# An antibody Fv against a FeoA-like domain

A glutamate sits in a loop of the target, with a helix to one side and strands to the other, and both antibody chains meet on it. The target is a ferrous iron transporter FeoA-like domain-containing protein from Alteromonadales. All structures here are predicted, and every outcome is computed at the modelled interface rather than measured.

Target sequence: MTLWELNKGETANVSHLWEHLDDSVSTRLVEMGFETDQNITCLRRSVFAGPLVIQIGDCVYSLEQKIAEQIFISTQETIS

Starting Fv: VH: QVQLQESGPGLVKPSETLSLTCTVSGFSISSSSWHWVRQAPGKGLEWLGVIYTSGHTTYNTPFTSRLTISVDTSKNQFSLKLSSVTAADTAVYYCARGSGSALAHWGQGTLVTVSS VL: EIVLTQSPDFQSVTPKEKVTITCRASQSVLRMLHWYQQKPDQSPKLLIKHASTLESGIPSRFSGSGSGTDFTLTINSLEAEDAATYYCQQRLRGKVTFGQGTKLEIK

Predicted complex (target, then binder):
């Protein structure tokens, strides 16, 4: 499951970045806070495949589909 | 609290497959990252690989052809298989839970000896 | 591959002295550098995350500093129980590497 699939109001944790990302892109994403286990909340989705707006800690980012599809996530589930 | 416990045979013959299981308690394996690390006698730590609950794995480059890490969420366990072992694979094997980019919780370790 | 080089490999130290261990990365790891203590016949124990954040339960005599390529672990007043091997570790992009280790012994 990738970050692009996260719907408005949903929360997930970063699992990992796509293994074949360019090193400079990967490092930039880590600088933004995309580290394994980081909690992310989807604040809104643009219509017609426009940018995804997410929150990481105190920061808010707008991500294009191409980038969001390269960030893998695990969704939070209620403990059962 | 969080506890990890390695289990498996302590002796493996050359050319066979080393197989270990890590049982996790006090934490659900359905999140986080799950790592295998080994340490040859008198040597440093060597990271082998990681598995996420999705089944995705990343292996240390020297082991990509021999290493398989798997997860069983119903048993709260993850496992290691290392094929075609030699004496160079003799080590203490640790399982560990990832916390971000660090390895926060470690098992006690289990010595695996590769010998005829 | 990001290589971590520790210095020194070995140090014999007197109790109550200040001890400094360095870790140098072959390329920047930002602040994604962590420190571990391994006592004889024990598993490693996480001491410091993200260069400088002490883990819960770790004595305040331990501290870490640095960013980018150069990192330092400091033990402000060494105690006998601090005799161990210390490792730095990075995971900037997905693969983990460790430094070769620094062994501290009590003189």
């Amino acid at each position: 499951m990738t970050l692009w699939e996260l719907n408005k109001g949903e929360t997930a944790n970063v699992s990992h970045l796509w293994e074949h990302l360019d090193d400079s892109v990967s490092t930039r994403l880590v600088e933004m806070g995309f580290e394994t286990d980081q909690n992310i909340t989807c604040l809104r989705r643009s219509v017609f495949a426009g940018p995804l707006v997410i929150q990481i800690g105190d920061c808010v980012y707008s991500l294009e589909q191409k980038i969001a599809e390269q960030i893998f996530i695990s969704t939070q589930e209620t403990i059962s | 609290q969080v506890q990890l416990q390695e289990s498996g045979p302590g002796l493996v013959k050359p050319s066979e497959t080393l197989s270990l299981t890590c049982t996790v308690s006090g934490f659900s394996i359905s999140s986080s990252s799950w790592h295998w690390v080994r340490q040859a006698p008198g040597k440093g730590l060597e990271w082998l690989g990681v598995i996420y609950t999705s089944g995705h794995t990343t292996y240390n480059t020297p082991f990509t052809s021999r290493l398989t890490i798997s997860v069983d969420t119903s048993k709260n366990q993850f496992s290691l298989k290392l094929s075609s072992v030699t004496a160079a694979d003799t080590a203490v094997y640790y399982c560990a839970r990832g916390s971000g980019s660090a390895l926060a919780h470690w098992g006690q370790g289990t010595l695996v000896t590769v010998s005829s | 591959e990001i290589v971590l080089t520790q210095s020194p490999d070995f140090q014999s130290v007197t109790p109550k002295e200040k001890v400094t261990i360095t870790c140098r990365a072959s390329q920047s790891v930002l602040r994604m550098l962590h420190w571990y203590q391994q006592k004889p016949d024990q598993s490693p124990k996480l001491l410091i995350k993200h260069a400088s954040t002490l883990e819960s339960g770790i004595p305040s005599r331990f501290s870490g500093s640095g960013s980018g390529t150069d990192f330092t672990l400091t033990i402000n007043s060494l105690e006998a129980e601090d005799a161990a091997t210390y490792y730095c570790q990075q995971r900037l992009r997905g693969k983990v590497t460790f430094g070769q280790g620094t062994k501290l012994e009590i003189k």

Numbering is sequential along each chain. Heavy- and light-chain residues carry the prefixes H: and L:, while target residues, such as that glutamate, Glu35, carry none. Each step makes one change to the parent sequence, the best design so far, and only favorable changes are carried forward.

## 1. H:G100S

H:G100S is computed to be unfavorable. In CDR-H3, H:Gly100 hydrogen-bonds to Asp37 through its backbone. Serine could in principle keep that bond, but the variant has no reliable placement, so the cause remains unclear.

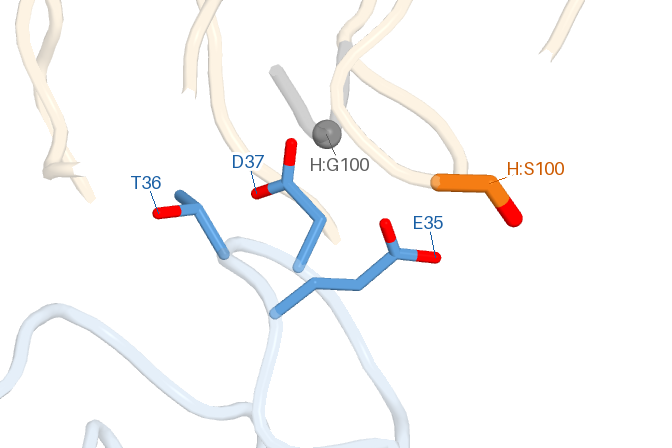
H:G100S beside Glu35, Thr36 and Asp37, with the old side chain gray, the new one orange and target residues blue. Each close-up shows one of several predicted models, with close polar atoms joined by dashes; only those that persist from model to model count as bonds in the text.

## 2. H:S101R

The neighboring change, H:S101R, is computed to be strongly unfavorable. H:Ser101 lies against Glu35 and hydrogen-bonds to it through both backbone and side chain. The arginine's contacts are uncertain, but its complementary charge apparently cannot replace a short, well-placed hydroxyl.

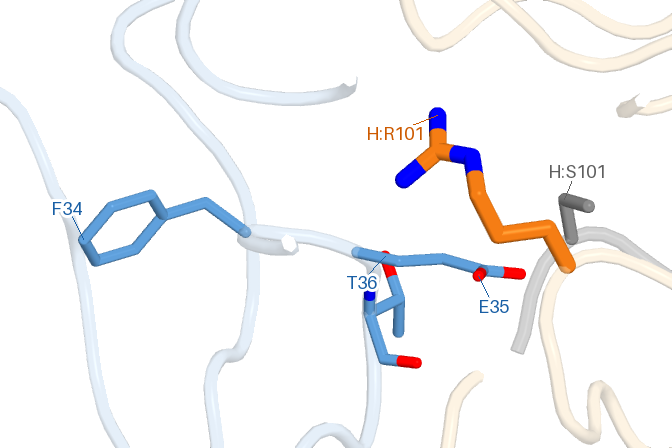
H:S101R laid onto the parent's pose, near Phe34, Glu35 and Thr36.

## 3. L:L30F

For L:L30F, the computed effect is highly unfavorable. L:Leu30, in CDR-L1, rests on the helix at Thr27, Val30 and Glu31. Phenylalanine is also hydrophobic, yet it yields no dependable pose, perhaps because a rigid ring fits this surface poorly.

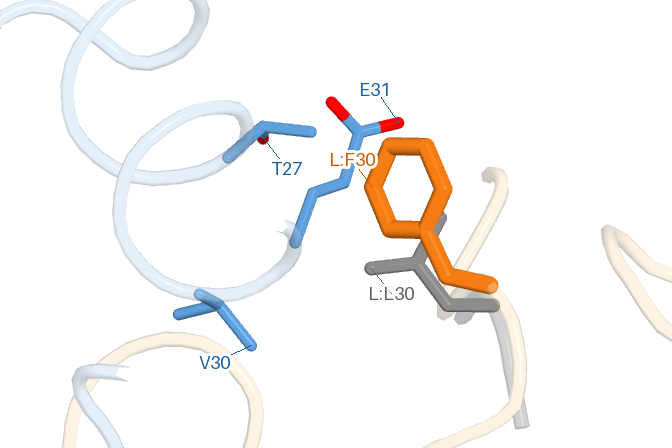
L:L30F with Thr27, Val30 and Glu31.

## 4. H:Y52F

H:Y52F is computed to be markedly unfavorable. H:Tyr52 of CDR-H2 leans on the strand residues Ser15 and His16. Removing only its hydroxyl leaves the complex poorly defined. That group has no identified hydrogen bond to the target, so the contacts do not explain the loss.

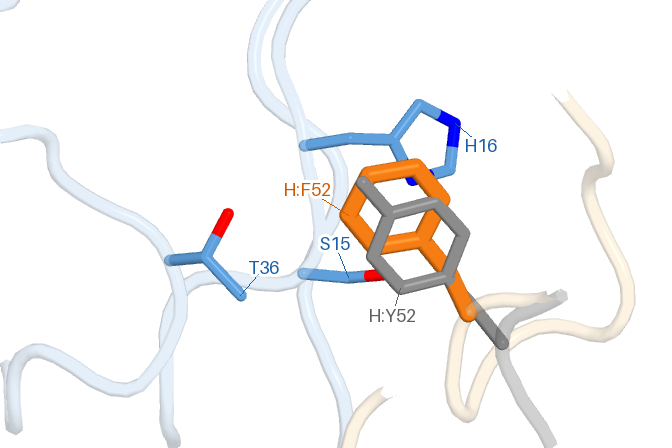
H:Y52F superimposed on the parent's pose, with Ser15, His16 and Thr36.

## 5. L:R93M

In CDR-L3, L:R93M is computed to be strongly unfavorable. L:Arg93 lies along Asp23 and Ser26, forming a salt bridge with Asp23 and a hydrogen bond to Thr27. Methionine is long but uncharged, and the variant cannot be placed with confidence. Losing both polar links is the likely cost.

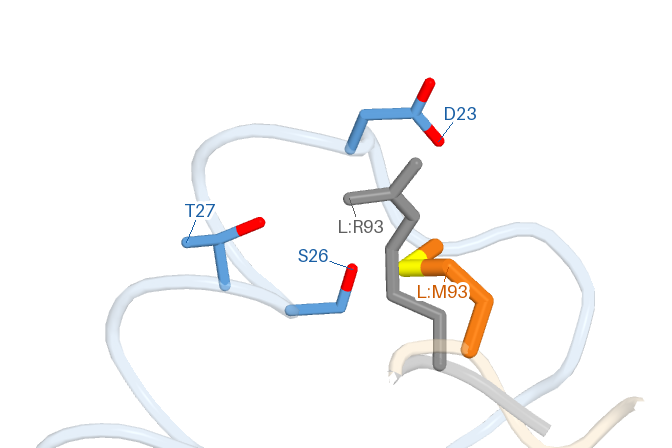
L:R93M beside Asp23, Ser26 and Thr27.

## 6. L:L30G

L:L30G is computed to be very unfavorable. The variant's pose is uncertain, but glycine has no side chain to cover Thr27, Val30 and Glu31 as leucine does. Lost packing probably accounts for the result.

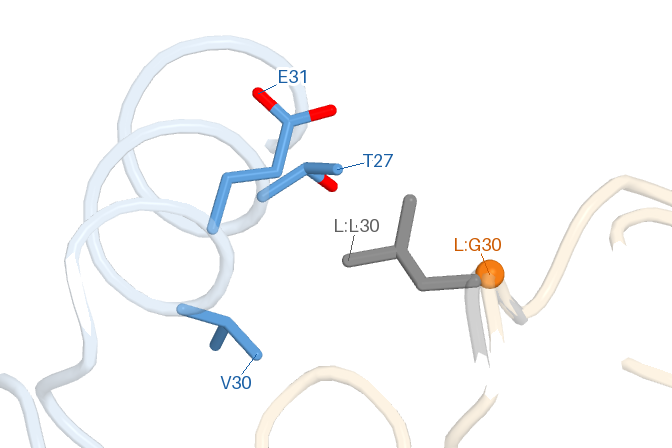
L:L30G laid onto the parent's pose, with Thr27, Val30 and Glu31.

## 7. H:S32E

The computed effect of H:S32E, in CDR-H1, is sharply unfavorable. H:Ser32 only grazes Asp37. Glutamate would bring a second negative charge near that carboxylate, so repulsion is plausible, although no trustworthy pose confirms it.

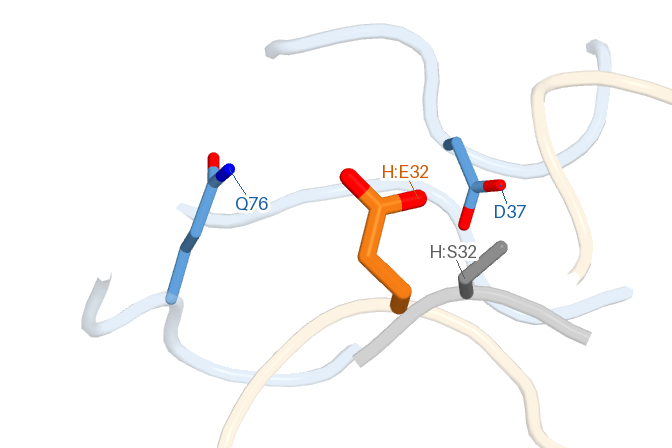
H:S32E near Asp37 and Gln76.

## 8. L:L30E

L:L30E is computed to be strongly unfavorable. Where leucine offers hydrocarbon to the helix, glutamate would set a charge beside nonpolar Val30 and acidic Glu31. This mismatch is an inference, since the new contacts are unresolved.

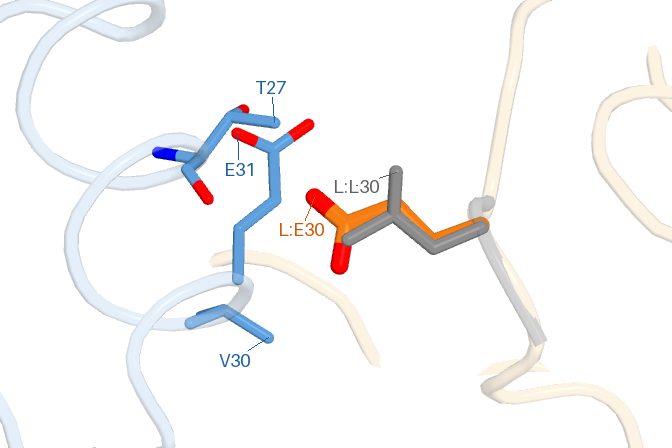
L:L30E overlaid on the parent's pose, beside Thr27, Val30 and Glu31.

## 9. H:G100N

With H:G100N, the computed outcome is unfavorable. The model is too uncertain to show whether glycine's backbone bond to Asp37 survives. As with serine, a small polar side chain seems to offer nothing useful here.

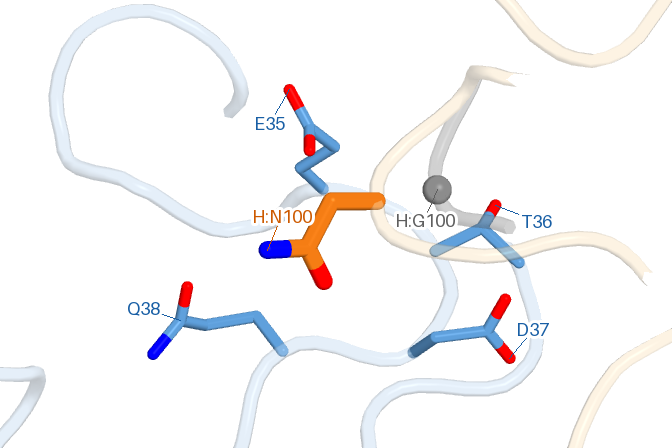
H:G100N with Glu35, Thr36, Asp37 and Gln38.

## 10. L:R93K

L:R93K is computed to be unfavorable, though less so than methionine at this position. Lysine keeps a positive charge for Asp23 but gives no well-defined complex. Arginine's broad guanidinium group may be better able to engage Asp23 and Thr27 together.

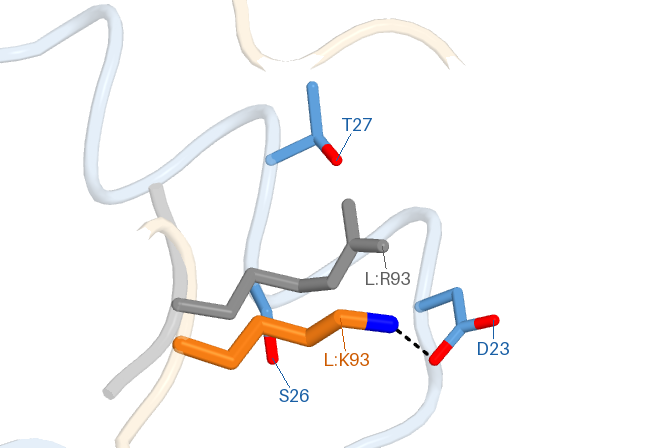
L:R93K near Asp23, Ser26 and Thr27.

## 11. L:M32G

L:M32G has a large unfavorable computed effect. L:Met32 spans Val30 on the helix and Glu35 in the loop. Glycine presumably leaves a gap between them, though the variant's arrangement is in doubt.

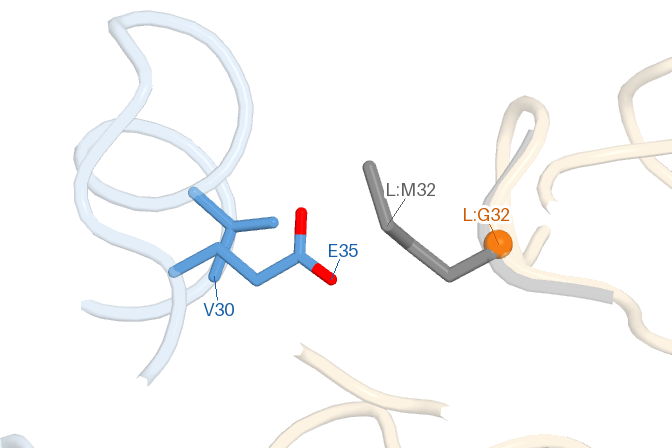
L:M32G laid onto the parent's pose, with Val30 and Glu35.

## 12. L:L30H

L:L30H is computed to be highly unfavorable. Histidine finds no convincing position in place of leucine on Thr27, Val30 and Glu31. Together with phenylalanine, glycine and glutamate, it suggests that this patch prefers a medium-sized aliphatic side chain.

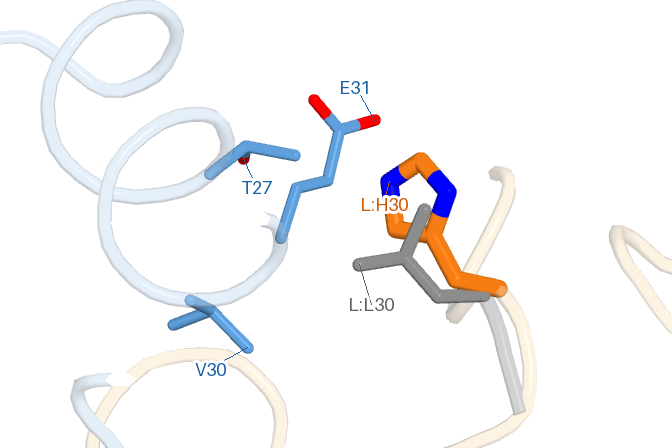
L:L30H superimposed on the parent's pose, near Thr27, Val30 and Glu31.

## 13. H:S28L

H:S28L is computed to be favorable and enters the parent sequence. In this comparison, neither serine nor leucine at this CDR-H1 position touches the target consistently. Elsewhere, L:His50 gains packing against Glu35, and L:Leu92 shifts from Val30 to Thr27. These indirect adjustments do not clearly explain the gain.

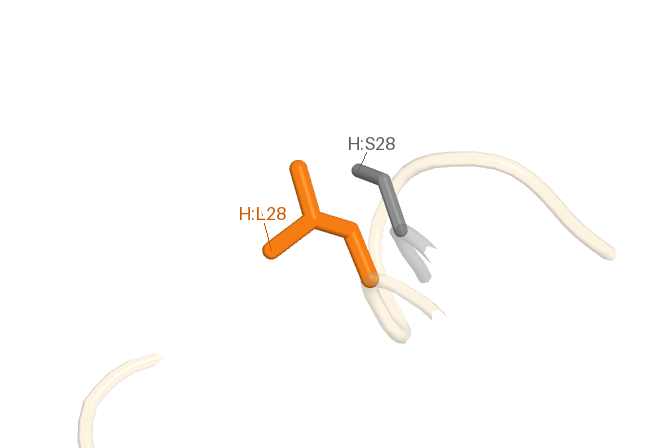
H:S28L, with no target residue close enough to be drawn.

## 14. H:S54D

In CDR-H2, H:S54D is computed to be favorable, and it is kept. Serine brushes His16, whereas aspartate lightly touches both His16 and Phe72. Meanwhile H:Tyr52 loses its packing against Ser15. A carboxylate may suit the nearby histidine, but such faint contacts make this tentative.

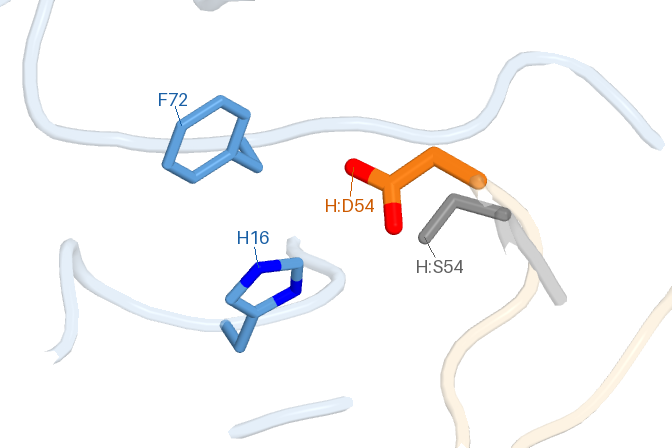
H:S54D beside His16 and Phe72.

## 15. L:L92F

L:L92F is computed to be strongly unfavorable. In the current parent, L:Leu92 only skims Thr27 and Val30, while phenylalanine presses against both. However, L:Arg93 loses its packing against Asp23, as does H:His56 against Phe72. The larger ring may gain local contact by displacing more valuable interactions.

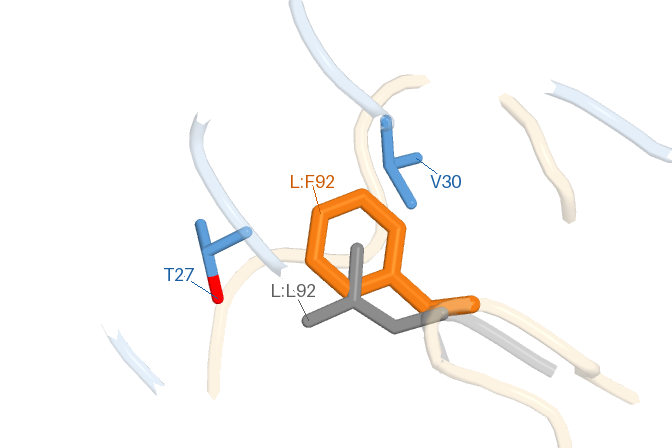
L:L92F with Thr27 and Val30.

## 16. H:G100Y

H:G100Y is computed to be favorable and is carried forward. Tyrosine keeps the backbone hydrogen bond to Asp37 and adds packing against Glu35, Asp37 and Gln38. H:Tyr52 regains Ser15, while H:His56 gives up its packing against Phe72. A broad ring seems able to cover a surface that the shorter serine and asparagine cannot.

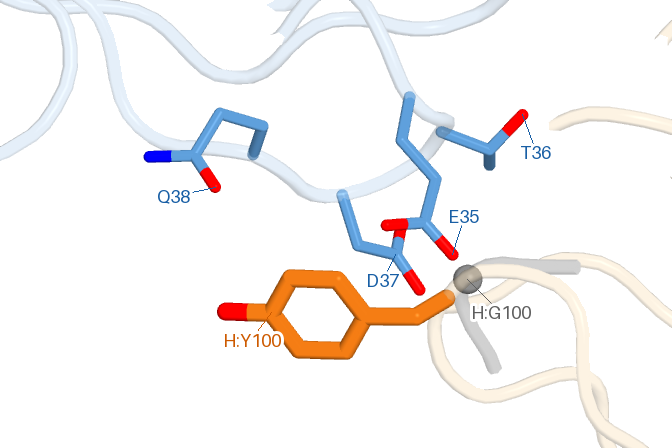
H:G100Y beside Glu35, Thr36, Asp37 and Gln38.

## 17. H:S99R

H:S99R is computed to be roughly neutral, so the parent sequence stands. Serine and arginine alike make only glancing contact with Asp37, and no salt bridge appears. H:Phe27 gains packing against Ile79 without a clear net benefit.

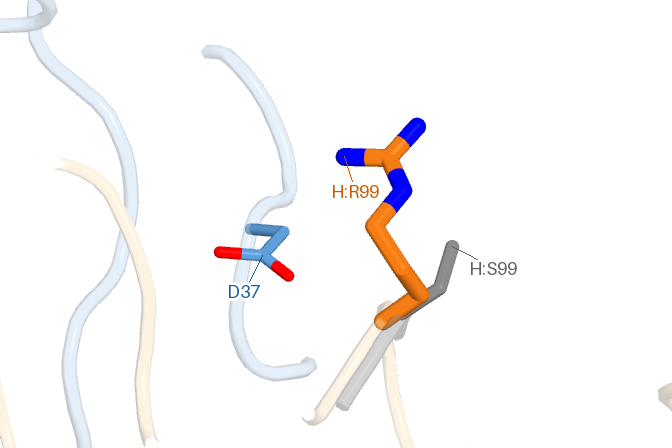
H:S99R near Asp37.

## The resulting design

The best design combines H:S28L, H:S54D and H:G100Y. It is computed to be far more favorable than the start, and its interface is predicted with moderate confidence.

Final Fv: VH: QVQLQESGPGLVKPSETLSLTCTVSGFLISSSSWHWVRQAPGKGLEWLGVIYTDGHTTYNTPFTSRLTISVDTSKNQFSLKLSSVTAADTAVYYCARGSYSALAHWGQGTLVTVSS VL: EIVLTQSPDFQSVTPKEKVTITCRASQSVLRMLHWYQQKPDQSPKLLIKHASTLESGIPSRFSGSGSGTDFTLTINSLEAEDAATYYCQQRLRGKVTFGQGTKLEIK

In this model CDR-H1 reaches the target's C-terminal stretch. H:Leu28 rests on Ile79, a contact not steady when the leucine is first introduced, and H:Ser31 lies against Thr78 and hydrogen-bonds to the backbone of Glu77.

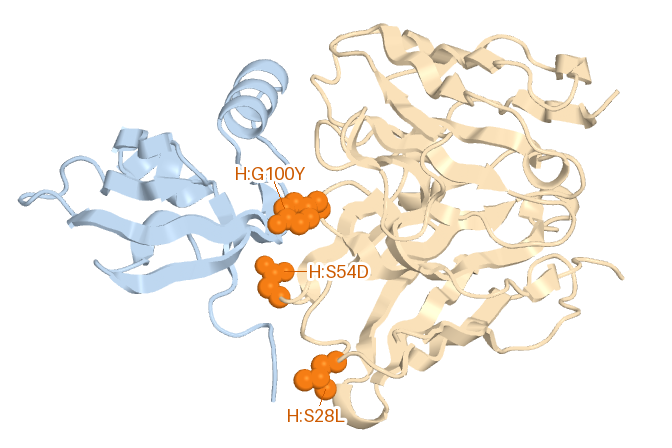
The final complex, with the target pale blue, the binder pale orange and side chains that differ from the start as orange spheres.

## What this target wants from a binder

Along the helix, the predictions favor nonpolar, nonaromatic side chains at L:Leu30, L:Met32 and L:Leu92, with L:Arg93 linking Asp23 and Thr27. Around Glu35 they favor the small hydroxyl of H:Ser101, accompanied by a hydrogen bond from L:His50, and a broad ring at H:Tyr100 that preserves the backbone bond to Asp37. Near His16 they favor H:Tyr52 with its hydroxyl and H:Asp54, and at the periphery the hydrophobic H:Leu28.

They disfavor rings at L:30 or L:92, glycine at L:30 or L:32, and glutamate at L:30 or H:32, both near target carboxylates. Serine or asparagine at H:100 and lysine or methionine at L:93 also fare poorly. Although the site is acidic, positive charge alone brings no predicted gain: arginine is neutral at H:99 and strongly unfavorable at H:101.